# Designing a minibinder against MsrB

The target is peptide methionine sulfoxide reductase MsrB from Clostridium perfringens.

Target sequence: MKYTKKEKEELKKVLTEEEYYVTQENGTERPFTNEYWDFNGEGIYVDITTGEPLFTSKDKFHSSCGWPAFSKPIDRSIIKEKVDKSHGMIRTEVRSKLGDSHLGHVFCDGPEELGGLRYCINSASLKFIPKEELKEKGYEEYLELFK

Starting binder sequence: GLIEELERAAENAESVDELRKEFQRIEKIIEREASDEKLRDDLLELAWQWFPNAFAQAKTDEQLKEFLKRLVEQIREEVESQ

Every structure and outcome here is predicted by computation, and none is measured in an experiment.

## The middle of binder helix 3

Problem: In the starting design, our first parent, binder Gln49 touches target Thr28 and His87 and hydrogen-bonds to target Arg91. Binder Asn53 rests against target Met89 and Arg91. Is Gln49→Tyr + Asn53→Val likely to harm binding?

Solution: Yes, it is predicted to be harmful. Tyr49 hydrogen-bonds to target Asp84, Ser86 and Arg91, and Val53 keeps the old neighbours. However, binder positions 49 and 48 lose target Thr28, suggesting that the bulky ring shifts the helix. The parent stays.

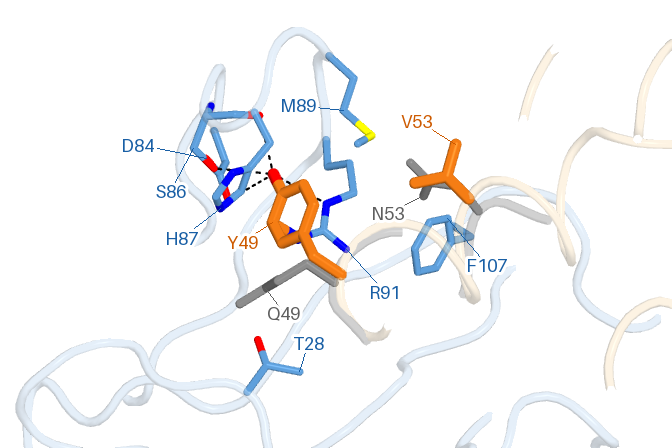
Gln49→Tyr + Asn53→Val, with old side chains gray, new ones orange and target residues, including Thr28, Ser86 and Arg91, blue. Each close-up shows one of several predicted models, with close polar atoms joined by dashes; some don't hold up in repeat predictions, and the text doesn't count them.

Problem: Binder Trp50 touches target Met89 and hydrogen-bonds to the target's His87 backbone. Binder Pro52 nestles against target Trp67, Phe107 and Cys120. What is the net effect of Trp50→Leu + Pro52→Phe?

Solution: A large predicted loss in binding, with no reliable placement of the binder. Phenylalanine may be too large for proline's niche, though neither substitution is tested alone.

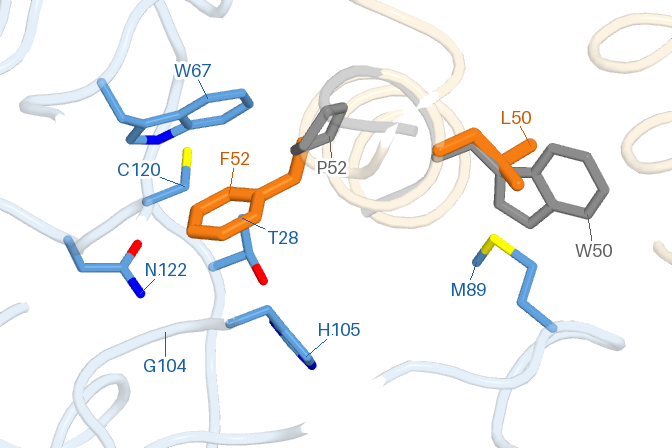
Trp50→Leu + Pro52→Phe, shown with target Trp67, Met89 and Cys120.

Problem: Binder Gln49 and Trp50 both contact target His87. Will Gln49→Trp + Trp50→Gln let the binder engage the target more strongly?

Solution: No, it is expected to engage far less strongly. The modelled complex is too uncertain to supply contacts, but a large ring at position 49 may again be hard to accommodate.

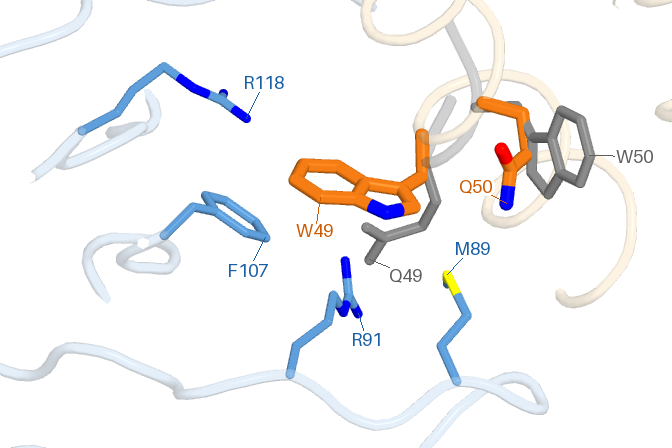
Gln49→Trp + Trp50→Gln with target Met89, Arg91 and Phe107, the parent overlaid on the new pose.

Problem: Binder Phe51 lies against target Pro31, Phe32, Cys65 and Trp67, and binder Phe55 against target Ser64 and Cys65. Is Phe51→Gln + Phe55→Gln likely to harm binding?

Solution: No, the predicted benefit is large, and this variant becomes the parent. Gln51 still touches target Pro31 and Trp67 and adds a hydrogen bond to the target's Cys65 backbone. Gln55 hydrogen-bonds to target Ser63 and touches target Asp109 and Arg118. The hydroxyl and backbone groups of this target loop probably suit amides better than nonpolar rings, although the credit belongs to the pair.

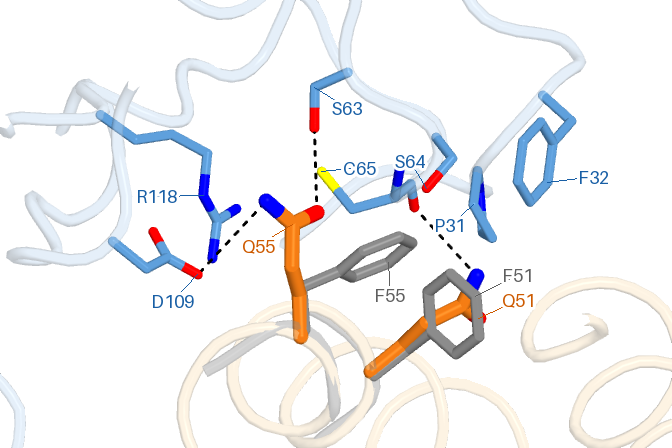
Phe51→Gln + Phe55→Gln beside target Pro31, Ser63, Cys65 and Arg118.

Problem: Binder Asn53 now touches target Met89, Arg91 and Phe107, while binder Gln55 hydrogen-bonds to target Ser63. What is the net effect of Asn53→Ser + Gln55→Leu?

Solution: A net loss in predicted binding. The binder sits differently, with Ser53 hydrogen-bonding to target Asp109 and Leu55 finding no lasting partner. Leucine's side chain cannot hydrogen-bond, which may release an anchor.

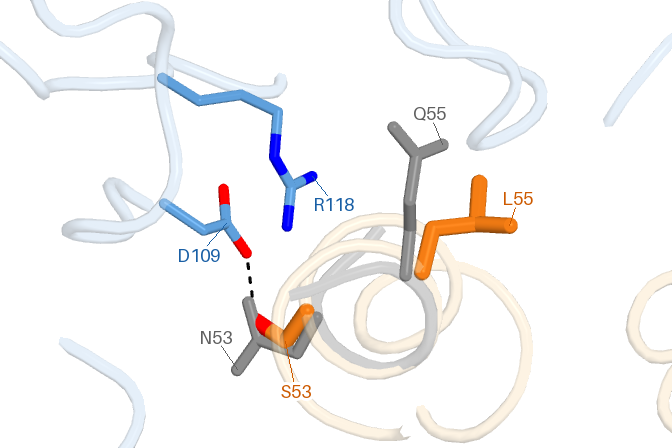
Asn53→Ser + Gln55→Leu with target Asp109 and Arg118, the parent overlaid on the new pose.

## Helix 3 and its neighbouring helices

Problem: Binder Arg20, on helix 2, leans on target Phe32, and binder Gln51 hydrogen-bonds to the target's Cys65 backbone. Will Arg20→Asp + Gln51→Lys let the binder engage more strongly?

Solution: No, far less strongly in the prediction, which yields no dependable complex. Aspartate may cover the target's aromatic ring poorly, or lysine may bring a charge into a partly nonpolar site.

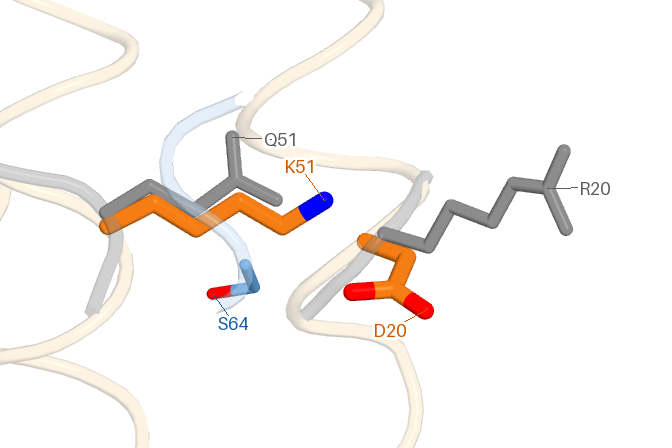
Arg20→Asp + Gln51→Lys with target Ser64, the parent overlaid on the new pose.

Problem: Binder Gln49 hydrogen-bonds to target Arg91, and the backbone of binder Pro52 to target Arg118. Is Gln49→Leu + Pro52→Ile likely to be harmful?

Solution: Yes, the predicted harm is large. Leu49 still touches target Thr28 and His87, and Ile52 target Trp67 and Phe107, but their hydrogen bonds to the arginines disappear, as does the contact with target Cys120. Hydrophobic contact alone seems a poor replacement.

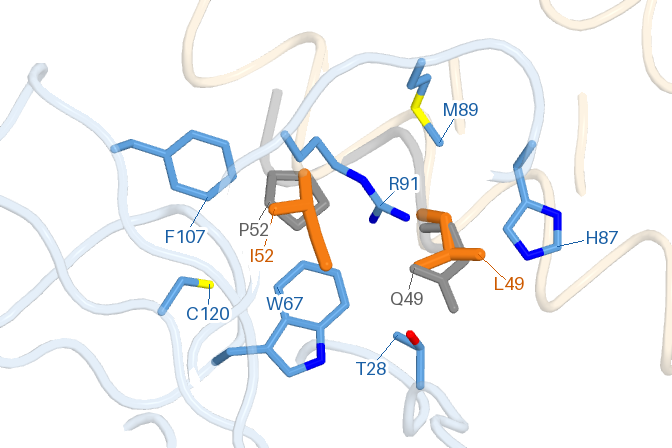
Gln49→Leu + Pro52→Ile among target Trp67, His87, Arg91 and Phe107.

Problem: Binder Leu19, on helix 2, has no persistent target contact, while binder Gln49 sits among target Thr28, His87 and Arg91. What is the net effect of Leu19→Tyr + Gln49→Asn?

Solution: Essentially no net effect is predicted, so the parent stays. Tyr19 hydrogen-bonds to target Ser64, and Asn49 to target Thr28, His87 and Arg91. Lost packing elsewhere, including binder Leu46 against target His87, may offset these bonds.

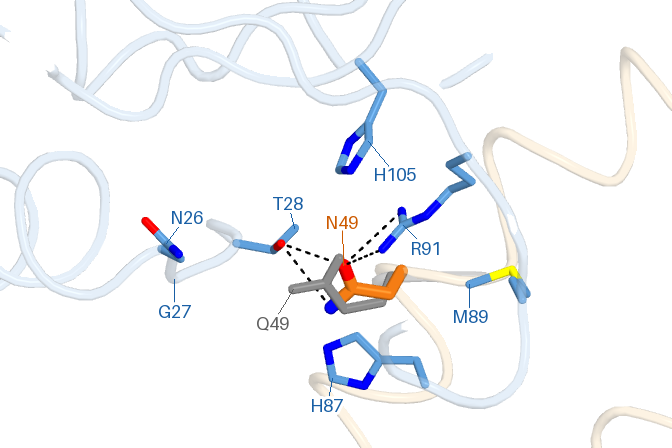
Gln49→Asn beside target Thr28, His87 and Arg91.

Problem: Binder Gln49 contacts target Arg91, and binder Gln55 contacts target Ser63, Asp109 and Arg118. Will Gln49→Asp + Gln55→Arg let the binder engage more strongly?

Solution: No, the modelled binding is weaker. Asp49 forms a salt bridge with target Arg91, and Arg55 hydrogen-bonds to target Ser63 and Ser64. But Arg55 also approaches the positive charge of target Arg118. That repulsion, along with lost packing around target Thr28, may outweigh the gains.

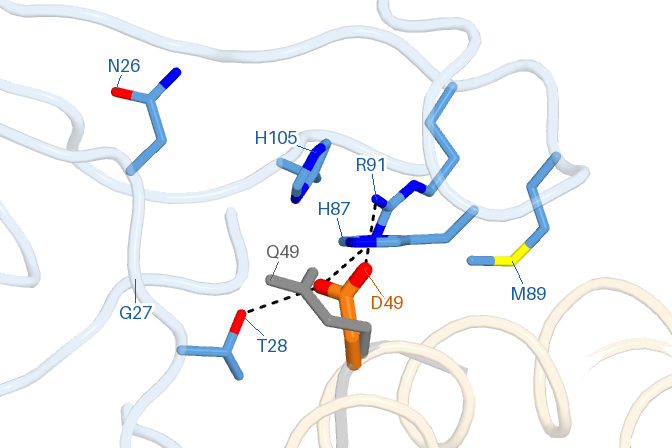
Gln49→Asp beside target Thr28, His87 and Arg91.

Problem: Binder Gln49 rests on target His87, while binder Gln74, on helix 4, only grazes target His87 and Gly88. Is Gln49→Asn + Gln74→Ala likely to harm binding?

Solution: No, it is predicted to be neutral, and the parent is kept. Asn49 again hydrogen-bonds to target Thr28, His87 and Arg91, while Ala74 makes no stable contact. The glutamine at position 74 appears to contribute little in this parent.

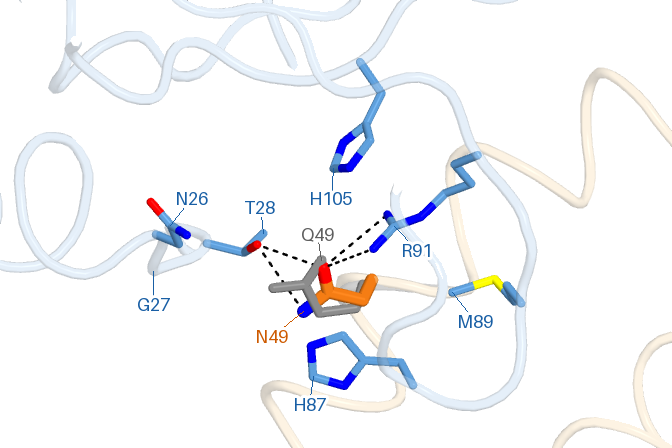
Gln49→Asn with target Thr28, His87, Met89 and Arg91.

Problem: Binder Gln49 and Asn53 both meet target Arg91, and Asn53 also touches target Met89 and Phe107. What is the net effect of Gln49→Asp + Asn53→Arg?

Solution: A large loss in computed binding. Asp49 gains the salt bridge to target Arg91 but loses its backbone hydrogen bond there. Arg53 retains only target Met89, and binder Gln51 leaves target Pro31 and Trp67. A long, positive side chain may fit poorly beside the target's arginine, though aspartate could share the blame.

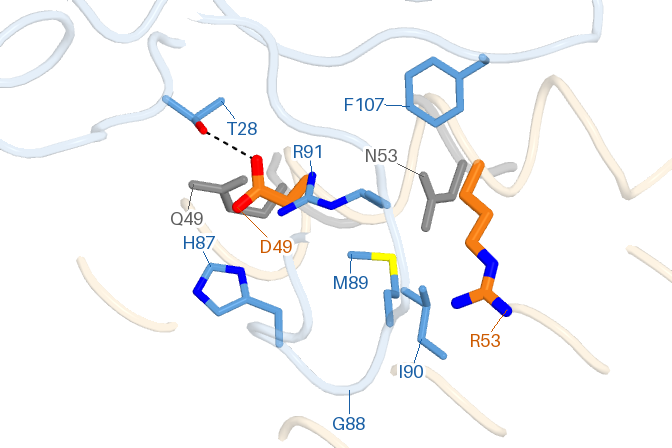
Gln49→Asp + Asn53→Arg near target Met89, Arg91 and Phe107.

## Around the target loop from Thr28 to Phe32

Problem: On binder helix 2, Arg20 touches target Phe32 and Glu31 forms a salt bridge with target Arg30. Will Arg20→Met + Glu31→Asp let the binder engage more strongly?

Solution: No, it is predicted to engage less strongly. Met20 preserves the contact with target Phe32, but Asp31 loses the salt bridge, probably because it is shorter. Binder Trp48 also loses contact with target Thr28 and Trp67.

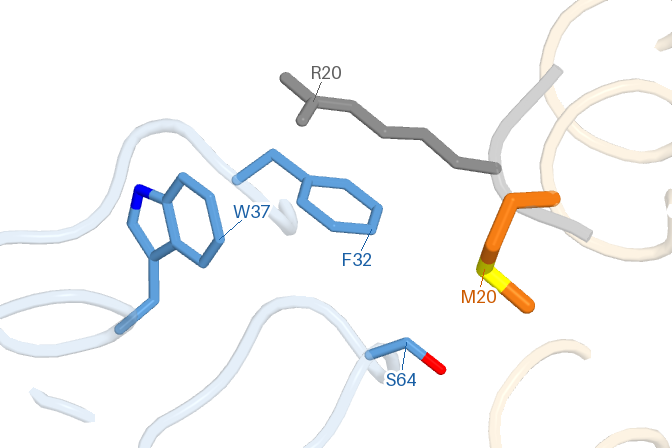
Arg20→Met with target Phe32, Trp37 and Ser64.

Problem: Binder Ala34 lies in a loop without regular target contact, and binder Gln49 touches target Thr28, His87 and Arg91. Is Ala34→Val + Gln49→Asn likely to be harmful?

Solution: No, a slight benefit is predicted, and the variant becomes the parent. Asn49 repeats its earlier hydrogen bonds, binder Gln55 gains one to the target's Cys65 backbone, and Val34 stays off the interface. Since the other Asn49 variants are neutral, the contacts do not clearly explain this small gain.

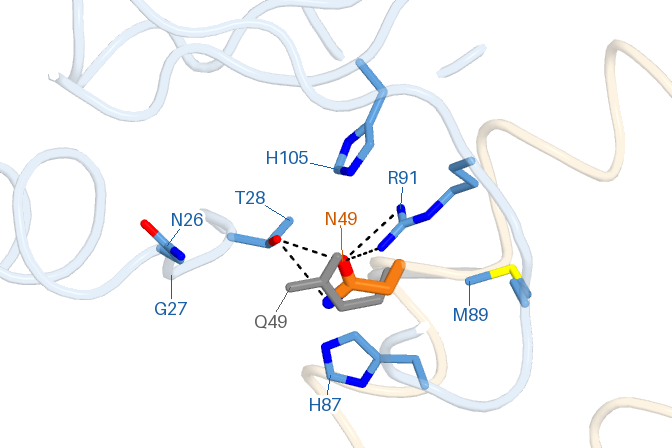
Gln49→Asn with target Gly27, Thr28, His87 and Arg91.

Problem: Binder Trp48 spans target Thr28 through Pro31 and reaches target Trp67. Binder Gln55 hydrogen-bonds to target Ser63 and Cys65 and touches target Arg118. What is the net effect of Trp48→Asp + Gln55→Lys?

Solution: A large predicted loss, leaving the binding position uncertain. Aspartate probably cannot replace tryptophan's broad surface, and lysine may be repelled by target Arg118.

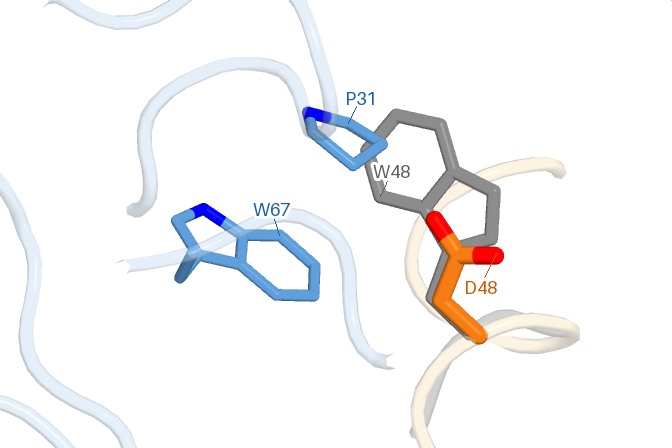
Trp48→Asp with target Pro31 and Trp67, the parent overlaid on the new pose.

## The flanks and ends of the helix 3 contact

Problem: Binder Arg20 touches target Phe32, while binder Trp50 contacts target Met89 and hydrogen-bonds to the target's His87 backbone. Will Arg20→His + Trp50→Ile let the binder engage more strongly?

Solution: Yes, stronger binding is predicted, and this variant becomes the parent. His20 keeps target Phe32, and Ile50 keeps target Met89 while giving up the hydrogen bond. Binder Pro52 and Gln55 now press against target Cys65, and binder Asn53 regains target Phe107. The smaller residue at position 50 may let the helix settle better, but His20 could also contribute.

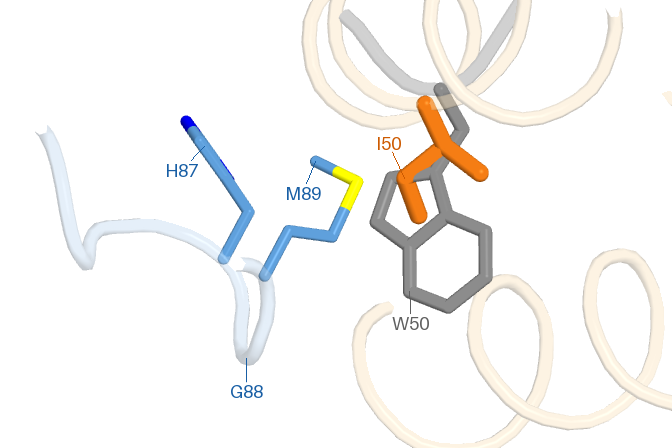
Trp50→Ile beside target His87, Gly88 and Met89.

Problem: Binder Glu45 hydrogen-bonds to target Tyr21 and the target's Thr28 backbone. Farther along helix 3, Gln55 bonds to target Ser63 and Cys65. Is Glu45→Leu + Gln55→Ile likely to harm binding?

Solution: Yes, the prediction is far worse and offers no trustworthy bound arrangement. Neither new side chain can hydrogen-bond, so the helix plausibly loses an anchor at each end of its contact.

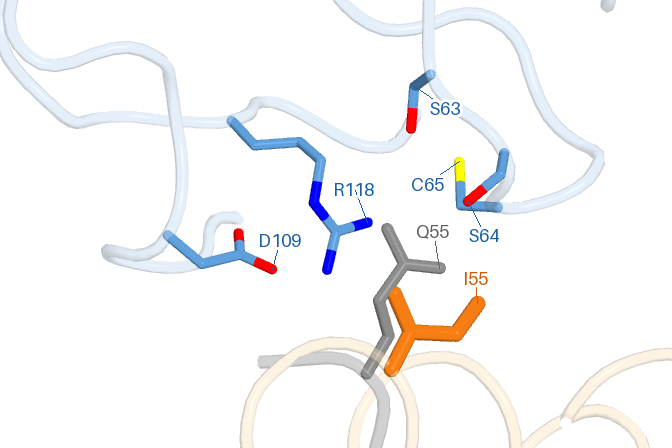
Gln55→Ile with target Ser63, Cys65 and Arg118.

## What MsrB wants from a binder

The best design carries Arg20→His + Ala34→Val + Gln49→Asn + Trp50→Ile + Phe51→Gln + Phe55→Gln. It is predicted to bind far better than the starting design, with a confidently modelled interface.

Final binder sequence: GLIEELERAAENAESVDELHKEFQRIEKIIEREVSDEKLRDDLLELAWNIQPNAQAQAKTDEQLKEFLKRLVEQIREEVESQ

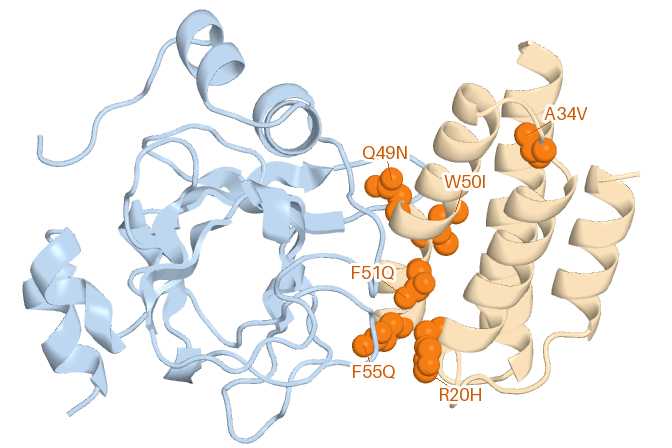
The whole final complex, with the target pale blue, the binder pale orange and side chains that differ from the start as orange spheres.

The predictions favor an interface carried by binder helix 3, combining fitted nonpolar contacts with neutral hydrogen-bonding side chains. Trp48 covers the target's Thr28 to Pro31 stretch, compact Pro52 fits against target Trp67, Phe107 and Cys120, and isoleucine suffices at position 50 beside target Met89.

Amides are favored around these contacts: asparagine or glutamine at binder position 49 and asparagine at 53, near target Arg91, and glutamines at 51 and 55, facing the target's Ser63 to Cys65 loop. The best design also keeps binder Glu45 for target Tyr21 and Thr28, Glu31 for target Arg30, and a side chain at position 20 that can lie against target Phe32.

Because substitutions come in pairs, warnings about single positions remain inferences. The predictions disfavor variants that put aromatic rings, leucine or aspartate at binder position 49, enlarge Pro52, shorten Glu31, or remove Trp48 or Glu45. They also argue against positive charges at binder positions 51, 53 and 55, and against a hydrophobic side chain at 55.